A minibinder against a DUF3828 domain-containing protein

A glutamine, set in a loop between two aspartates and close to a tryptophan, marks the site studied here on a DUF3828 domain-containing protein from Alphaproteobacteria. Its partner was a 91-residue minibinder. All structures and binding effects described below were computed, and none was measured.

Target sequence: MIARRTMGLALALLLASPPVMAQGGTPQAFLEAIYRPYATKGFKGTDYDKTERYFAPPLREAMEKDYAEAKKRNEVPKLDGDPFIDAQDWEITNVSVSAWVTGANTAMGVATFTNFGKPVRVTLELVSTPAGWRITEIKAPSGSLRKLFKLT

Starting binder: MKGKLEIEVTEEKAIVRIYDEETGLLFFMEVKATGSFPPDPPHSQYLLDKEGRRLPVPKEDAKKILEELEKSPEADLPLIKRAMKRLKRLI

Computed backbone of the complex, before any changes:
């Protein structure tokens, strides 16, 4: 309902808010920007190590601490694969993303896709920040990121 | 990384190993047909040392292992092509 009314405002937004809409103005747009590239031939993968682009505290901090400690010890980190797709490798089709607001500054998302012929479903918990939407949890068939980093 | 390349391939996965007698390090890589993570912890390639620690694979080792896989009789197998693609991402 609201989206169609913003088309008149969108002419002003096109003049003033260029790719910002693609940068996650809504939780839907934020997740779509993450997942759509996986269906593109030649996509090299999401640089999820750039944690500030995707994750919020406390998850972001736990990931950064784990990477720093692993580097100090010259060991592999606890997460050594792509959490967005629950996999090390991908050949992804049938990407579908849904997101909805659940509170004043919170949202949920669901991504579904096929990877190497197997259906996969991932749920994401999101929080609104001054820099845009950010992830506070990913739950996938292999497990939860918060649980992996021993967060509540 | 120097050692004998050992490859095991089934419909469900490929496993690549090289033991380097000079360093005592074992390279391990698992590629699952589904693309999913191996079981806990979610690692799929590493160097294993004598203390059982899982170490990152250095770029120079990844390059040498890729060269050995490219020469192997298994190089045209789908899961080995995926192993080579994953090694290229480390380089």
């Amino acid at each position: 309902m609201i989206a169609r009314r913003t088309m008149g405002l969108a002419l002003a937004l096109l003049l003033a808010s260029p790719p910002v809409m693609a940068q996650g103005g809504t939780p839907q747009a934020f997740l779509e920007a993450i997942y759509r590239p996986y269906a593109t031939k030649g996509f090299k993968g999401t640089d999820y190590d750039k944690t500030e682009r995707y994750f919020a505290p406390p998850l972001r901090e736990a990931m950064e601490k784990d990477y720093a400690e692993a580097k100090k010890r010259n060991e592999v980190p606890k997460l050594d694969g792509d959490p967005f797709i629950d996999a090390q490798d991908w050949e992804i089709t049938n990407v579908s993303v849904s997101a909805w607001v659940t509170g004043a500054n919170t949202a949920m998302g669901v991504a579904t896709f096929t990877n190497f012929g197997k259906p996969v479903r991932v749920t994401l918990e999101l929080v609104s920040t001054p820099a845009g939407w950010r992830i506070t949890e990913i739950k996938a068939p292999s497990g939860s990121l918060r649980k992996l980093f021993k967060l509540t | 990384m120097k050692g004998k390349l050992e490859i095991e391939v089934t419909e469900e996965k490929a496993i690549v190993r090289i033991y380097d007698e000079e360093t005592g390090l074992l390279f391990f890589m698992e590629v699952k047909a589904t693309g999913s993570f191996p079981p806990d912890p979610p690692h799929s390639q590493y160097l294993l040392d004598k203390e059982g620690r899982r170490l990152p694979v250095p770029k120079e080792d990844a390059k040498k292992i890729l060269e050995e896989l490219e020469k192997s009789p298994e190089a045209d197998l789908p899961l080995i092509k995926r192993a080579m693609k994953r090694l290229k991402r480390l380089i």

At the outset, the binder's Phe37 lay against the target's Leu79, Gly81, Asp82, Asp86, Ala87 and Gln88, while Arg82, Arg86 and Arg89, on the binder's second helix, formed salt bridges with target Asp89. Each design mutated the baseline, the best binder up to that point.

Leu55→Ala ranked far worse than the starting baseline. This strand leucine had only grazed target Asn74, Glu75 and Val76, yet the alanine variant could not be docked reliably. Such light contacts do not explain the loss; the leucine may have supported the binder's own fold.

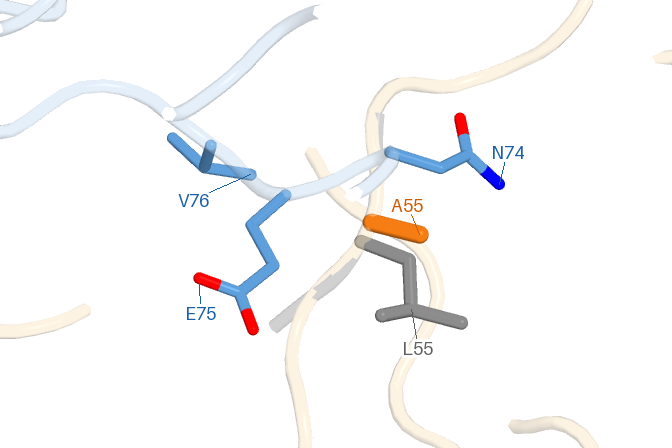
Leu55→Ala beside target Asn74, Glu75 and Val76, with the old side chain gray, the new one orange and target residues blue. Dashes in these pictures mark polar contacts in a single prediction; the text follows the consensus of the predictions, so the two can differ.

Arg82→Tyr was predicted to diminish binding greatly. The arginine had paired with target Asp89 and rested on Phe116, and no dependable pose emerged without it. Tyrosine can pack against a ring but offers no positive charge to an aspartate.

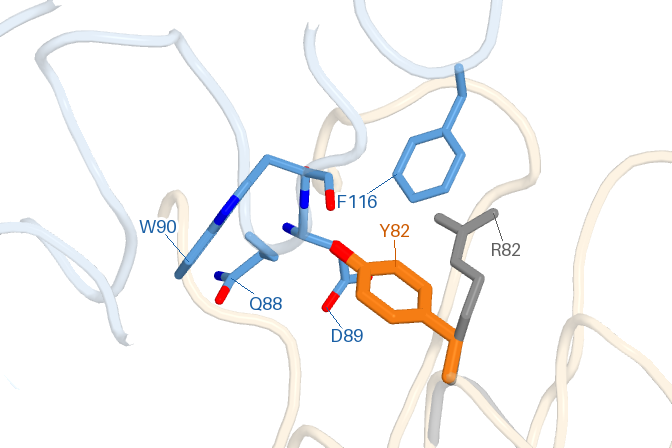
Arg82→Tyr, overlaid on the earlier pose, with target Gln88, Asp89, Trp90 and Phe116.

Gly35→Glu, Phe37→Tyr, Pro38→Arg and Leu55→Phe together were inferior by the score, with an uncertain placement. Gly35 had made a backbone hydrogen bond to target Gln88. A side chain there, or a hydroxyl on the closely surrounded Phe37 ring, might have crowded the loop, but no mutation was isolated.

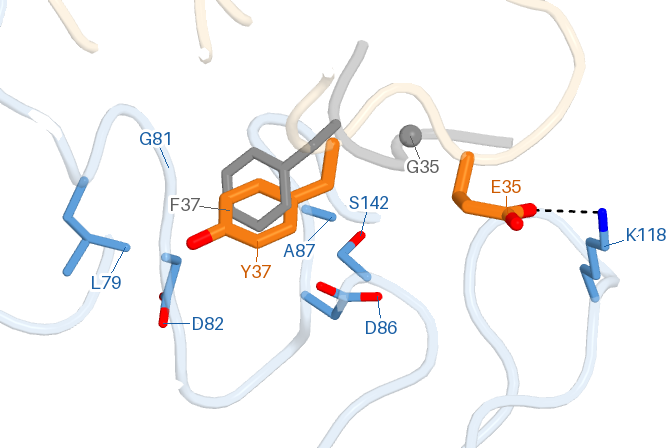
Phe37→Tyr and Gly35→Glu near target Asp82, Asp86, Ala87 and Lys118.

Arg53→Glu was predicted to destabilize the complex severely, and its binding mode was unresolved. The strand arginine had lain against target Glu75, so the mutation probably exchanged a favorable neighboring charge for a repulsive one.

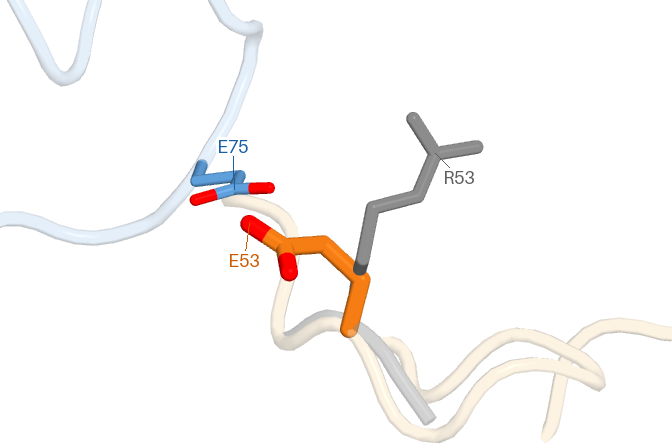
Arg53→Glu, overlaid on the earlier pose, with target Glu75.

Thr34→Leu with Arg89→Ile ranked far worse and found no convincing pose. Thr34 had merely brushed target Asn115, Phe116 and Lys118. Arg89 had more to lose: its salt bridge, a hydrogen bond to the backbone of target Gln88, and packing on Trp90.

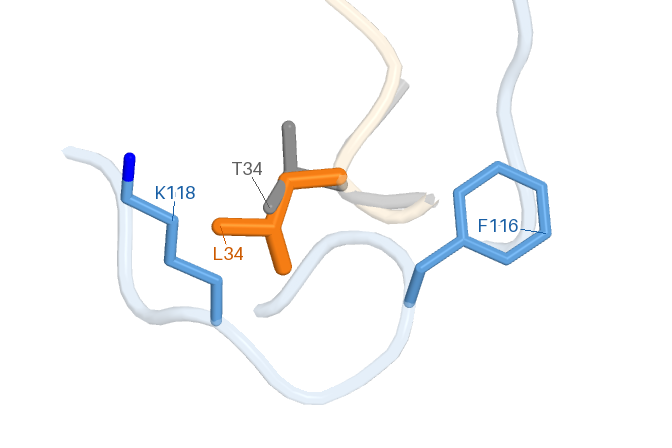
Thr34→Leu, overlaid on the earlier pose, with target Phe116 and Lys118.

Thr34→Leu with Arg89→Gln was far inferior by the score, again without a reliable pose. Glutamine can donate hydrogen bonds, but it is shorter than arginine and uncharged. Since both designs carried Leu34, that residue could also have been responsible.

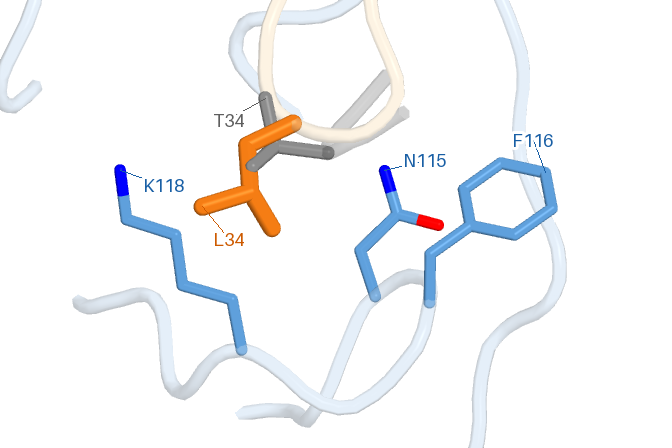
Thr34→Leu, overlaid on the earlier pose, with target Asn115, Phe116 and Lys118.

Arg82→Pro was predicted to diminish binding sharply, leaving the placement in doubt. Like tyrosine, proline could not supply a salt bridge to target Asp89, and it may also have distorted the helix.

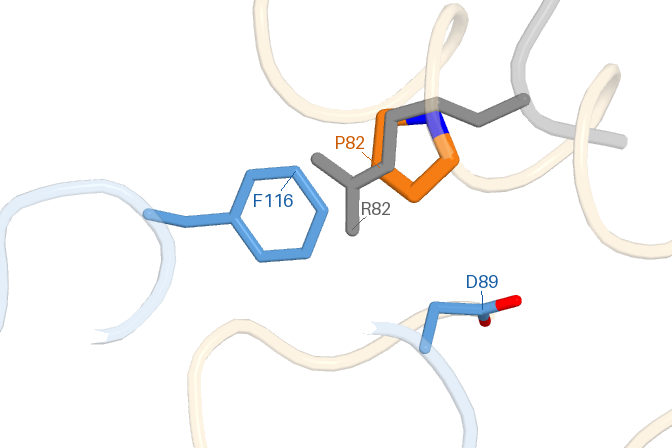
Arg82→Pro with target Asp89 and Phe116.

The combination of Val31→Met, Arg53→Pro, Pro56→Ala and Arg89→His ranked far worse, with no trustworthy complex. Val31 had only skimmed target Asp89, but the design also removed two interface arginines and the proline that packed on target Asn74 and Glu75. Any of these changes might have mattered.

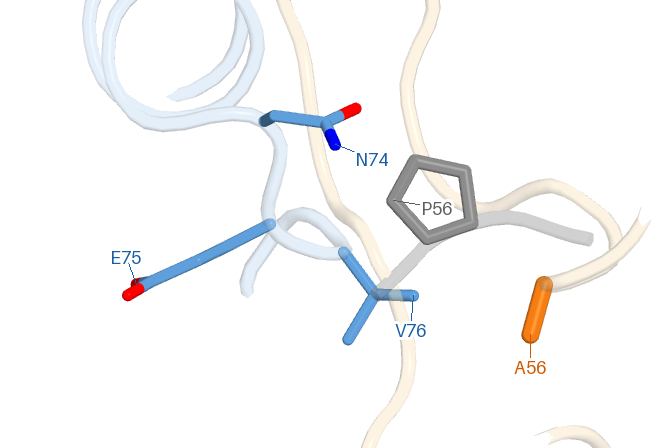
Pro56→Ala, overlaid on the earlier pose, with target Asn74, Glu75 and Val76.

Pro56→Ser with Arg82→Leu was predicted to destabilize the complex greatly, and docking was inconclusive. Serine lacks the ring that had rested on target Asn74 and Glu75. Leucine, like the other replacements at binder position 82, lacks the charge that suited target Asp89.

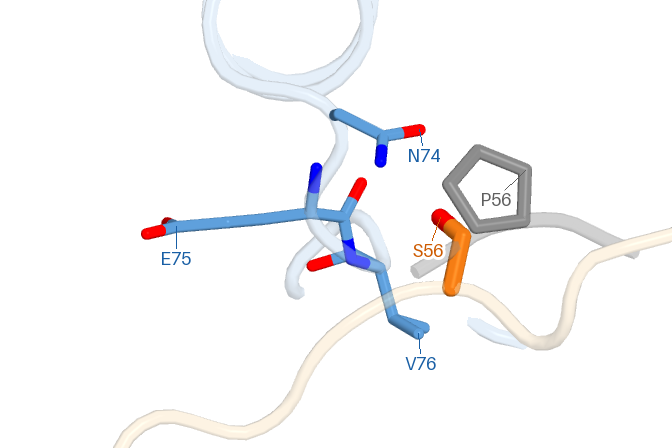
Pro56→Ser with target Asn74, Glu75 and Val76.

Pro38→Asp was inferior by the score and yielded no secure pose. The proline had no persistent target contact, so lost contacts cannot account for this. Its rigidity may have shaped the loop that presents the neighboring Phe37.

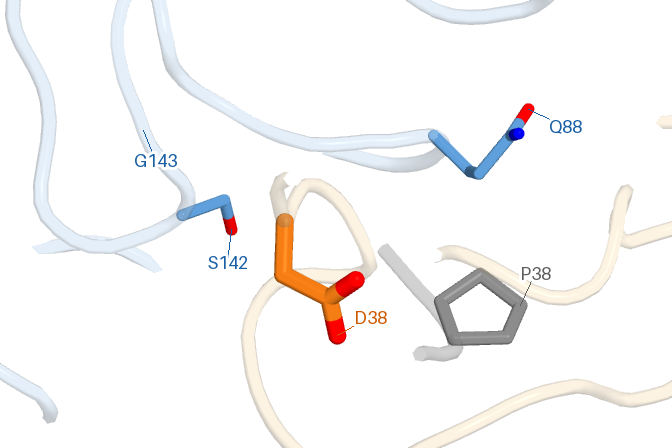
Pro38→Asp, overlaid on the earlier pose, with target Gln88, Ser142 and Gly143.

Pro41→Trp with His43→Gln was predicted to boost binding, and became the baseline. Pro41 had made no lasting contact, whereas tryptophan covered target Ser142, Gly143, Ser144, Leu145 and Leu148 and hydrogen-bonded to Asp86. Its indole, a broad nonpolar face with one donor, suited this mixed surface. Gln43 kept the histidine's packing on target Val76 and Asp80 and its bond to the Pro77 backbone. Binder Thr34 and Asp40 gained backbone hydrogen bonds to target Asn115 and Ser142, respectively, while binder Ser44 stopped packing on Gln88. The contacts point to the tryptophan, although it was not tested alone.

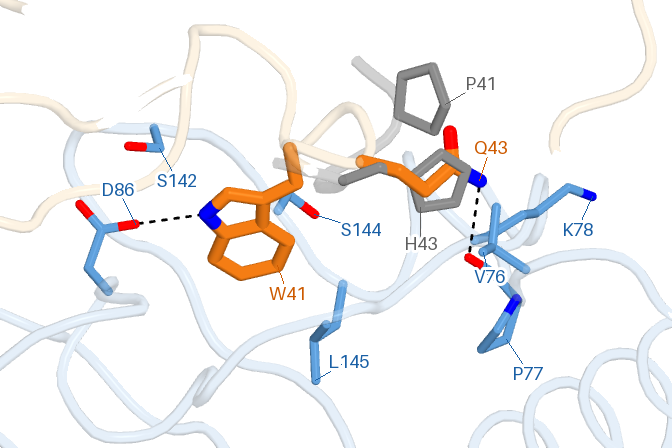
Pro41→Trp and His43→Gln with target Val76, Pro77, Asp86, Ser142 and Leu145.

Gly35→Asp, Ser36→Arg, Phe37→Gln and Gln43→Trp together ranked far worse than this new baseline, with no credible pose. Gly35 had bonded to the backbone of target Gln88 and Asp89, and Phe37 had packed widely beside it. Removing that ring while enlarging three other residues may have spoiled the loop's fit.

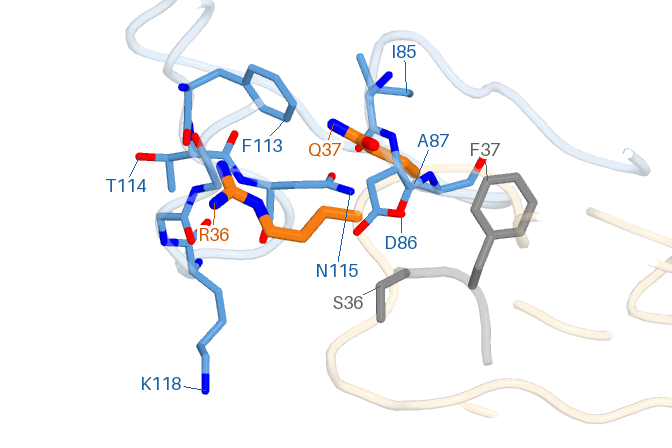
Phe37→Gln and Ser36→Arg, overlaid on the earlier pose, with target Asp86, Ala87, Asn115 and Lys118.

Thr34→Asp was superior by the score and was carried forward. The threonine's backbone hydrogen bond to target Asn115 gave way to packing and a salt bridge with Lys118. This lone mutation probably helped by placing a carboxylate beside a positive charge at the edge of a largely acidic site.

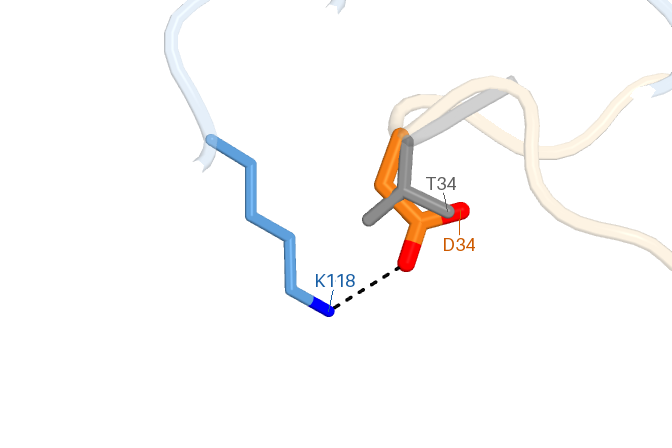
Thr34→Asp with target Lys118.

Val31→Ala with Arg89→Phe was predicted to diminish binding greatly. Binder position 31 remained marginal, but phenylalanine lost the arginine's hydrogen bond to the target Gln88 backbone and only grazed target Tyr48. Binder Gln43 and Arg53 also lost contact with target Val76 and Glu75, respectively. New backbone bonds elsewhere evidently did not compensate.

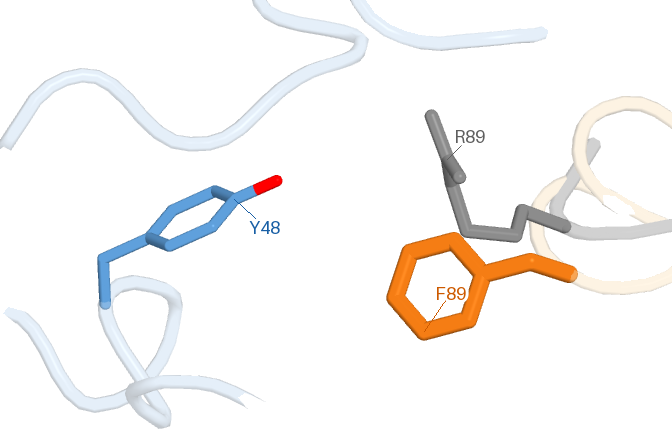
Arg89→Phe with target Tyr48.

Ala33→Gly with Gln45→Phe ranked worse. Binder position 33 stayed in faint contact with target Phe116, while the new phenylalanine packed on target Val76, which glutamine had hardly reached. However, binder Gln43 shifted from Val76 to Lys78, Arg54 lost its backbone bond to Val76, and Arg53 left Glu75. The ring may have displaced more useful contacts than it made.

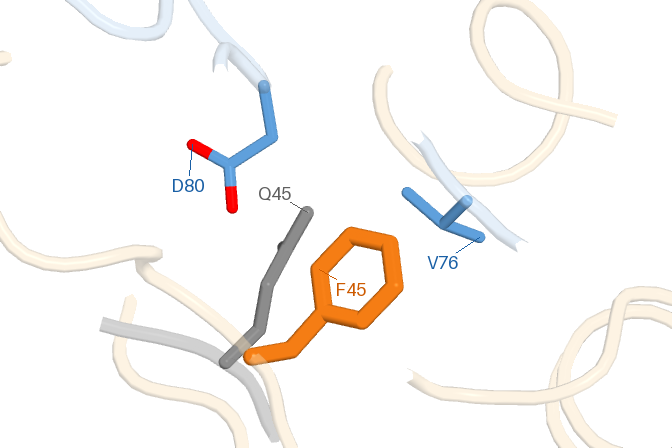
Gln45→Phe with target Val76 and Asp80.

Phe37→Gln alone was predicted to destabilize the complex. Glutamine hydrogen-bonded to target Asp86 and still packed there and on Ala87, but gave up Asp80, Gly81, Asp82 and Gln88. Binder Gly35 and Gln43 also lost bonds to the target backbone. Despite its polar surroundings, this position appeared to need a broad ring more than a hydrogen-bonding group.

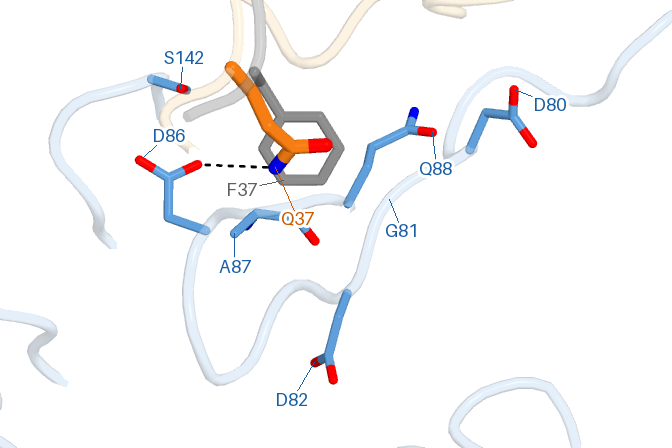
Phe37→Gln with target Asp80, Gly81, Asp82, Asp86, Ala87 and Gln88.

Met29→Gln, Ser36→Ala, Arg54→Lys and Lys64→Arg together were superior by the score and became the baseline. Binder positions 29 and 64 stayed clear of the target, and Ala36 touched it as lightly as serine had. Lys54 kept the backbone bond to target Val76. These unchanged contacts leave the gain unexplained.

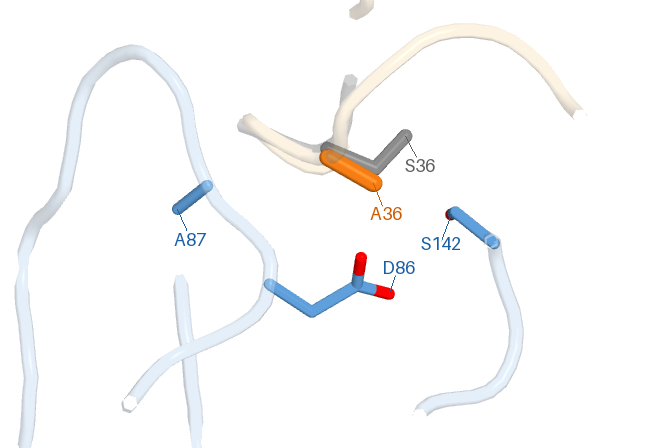
Ser36→Ala with target Asp86, Ala87 and Ser142.

That design was the best overall, ranking far better than the start, with a confidently predicted interface. It carried Met29→Gln, Thr34→Asp, Ser36→Ala, Pro41→Trp, His43→Gln, Arg54→Lys and Lys64→Arg.

Final binder: MKGKLEIEVTEEKAIVRIYDEETGLLFFQEVKADGAFPPDWPQSQYLLDKEGRKLPVPKEDAKRILEELEKSPEADLPLIKRAMKRLKRLI

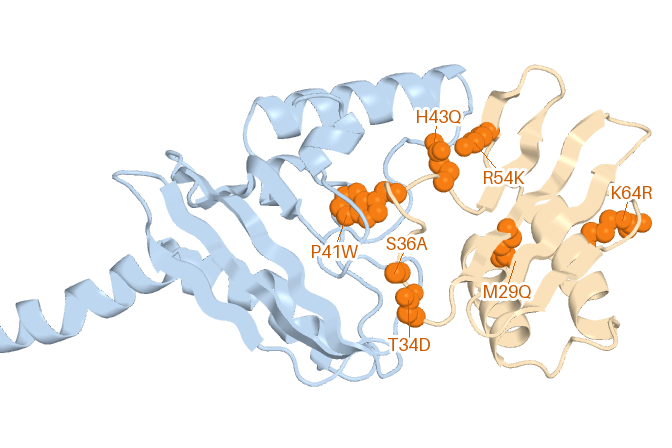
The final complex, with the target pale blue, the binder pale orange and side chains that differ from the start as orange spheres.

The predictions favor a binder loop bearing two aromatic residues: phenylalanine at 37, against the target's Asp80 to Gln88 stretch, and tryptophan at 41, reaching target Asp86, Leu145 and Leu148. Around them, they favor Gly35 for close backbone pairing, Pro38, and Gln43 bonded to the backbone of target Val76 and Pro77. They also favor complementary charges, with binder Asp34 facing Lys118, Asp40 facing Lys147, Arg53 beside Glu75 and Arg82 paired with Asp89. Binder Arg89 appears worth keeping for its bond to the Gln88 backbone, although it was never changed alone. The calculations argue against removing these arginines, making position 37 polar, shrinking Leu55, or adding bulk that may disturb the backbone pairing at target Val76.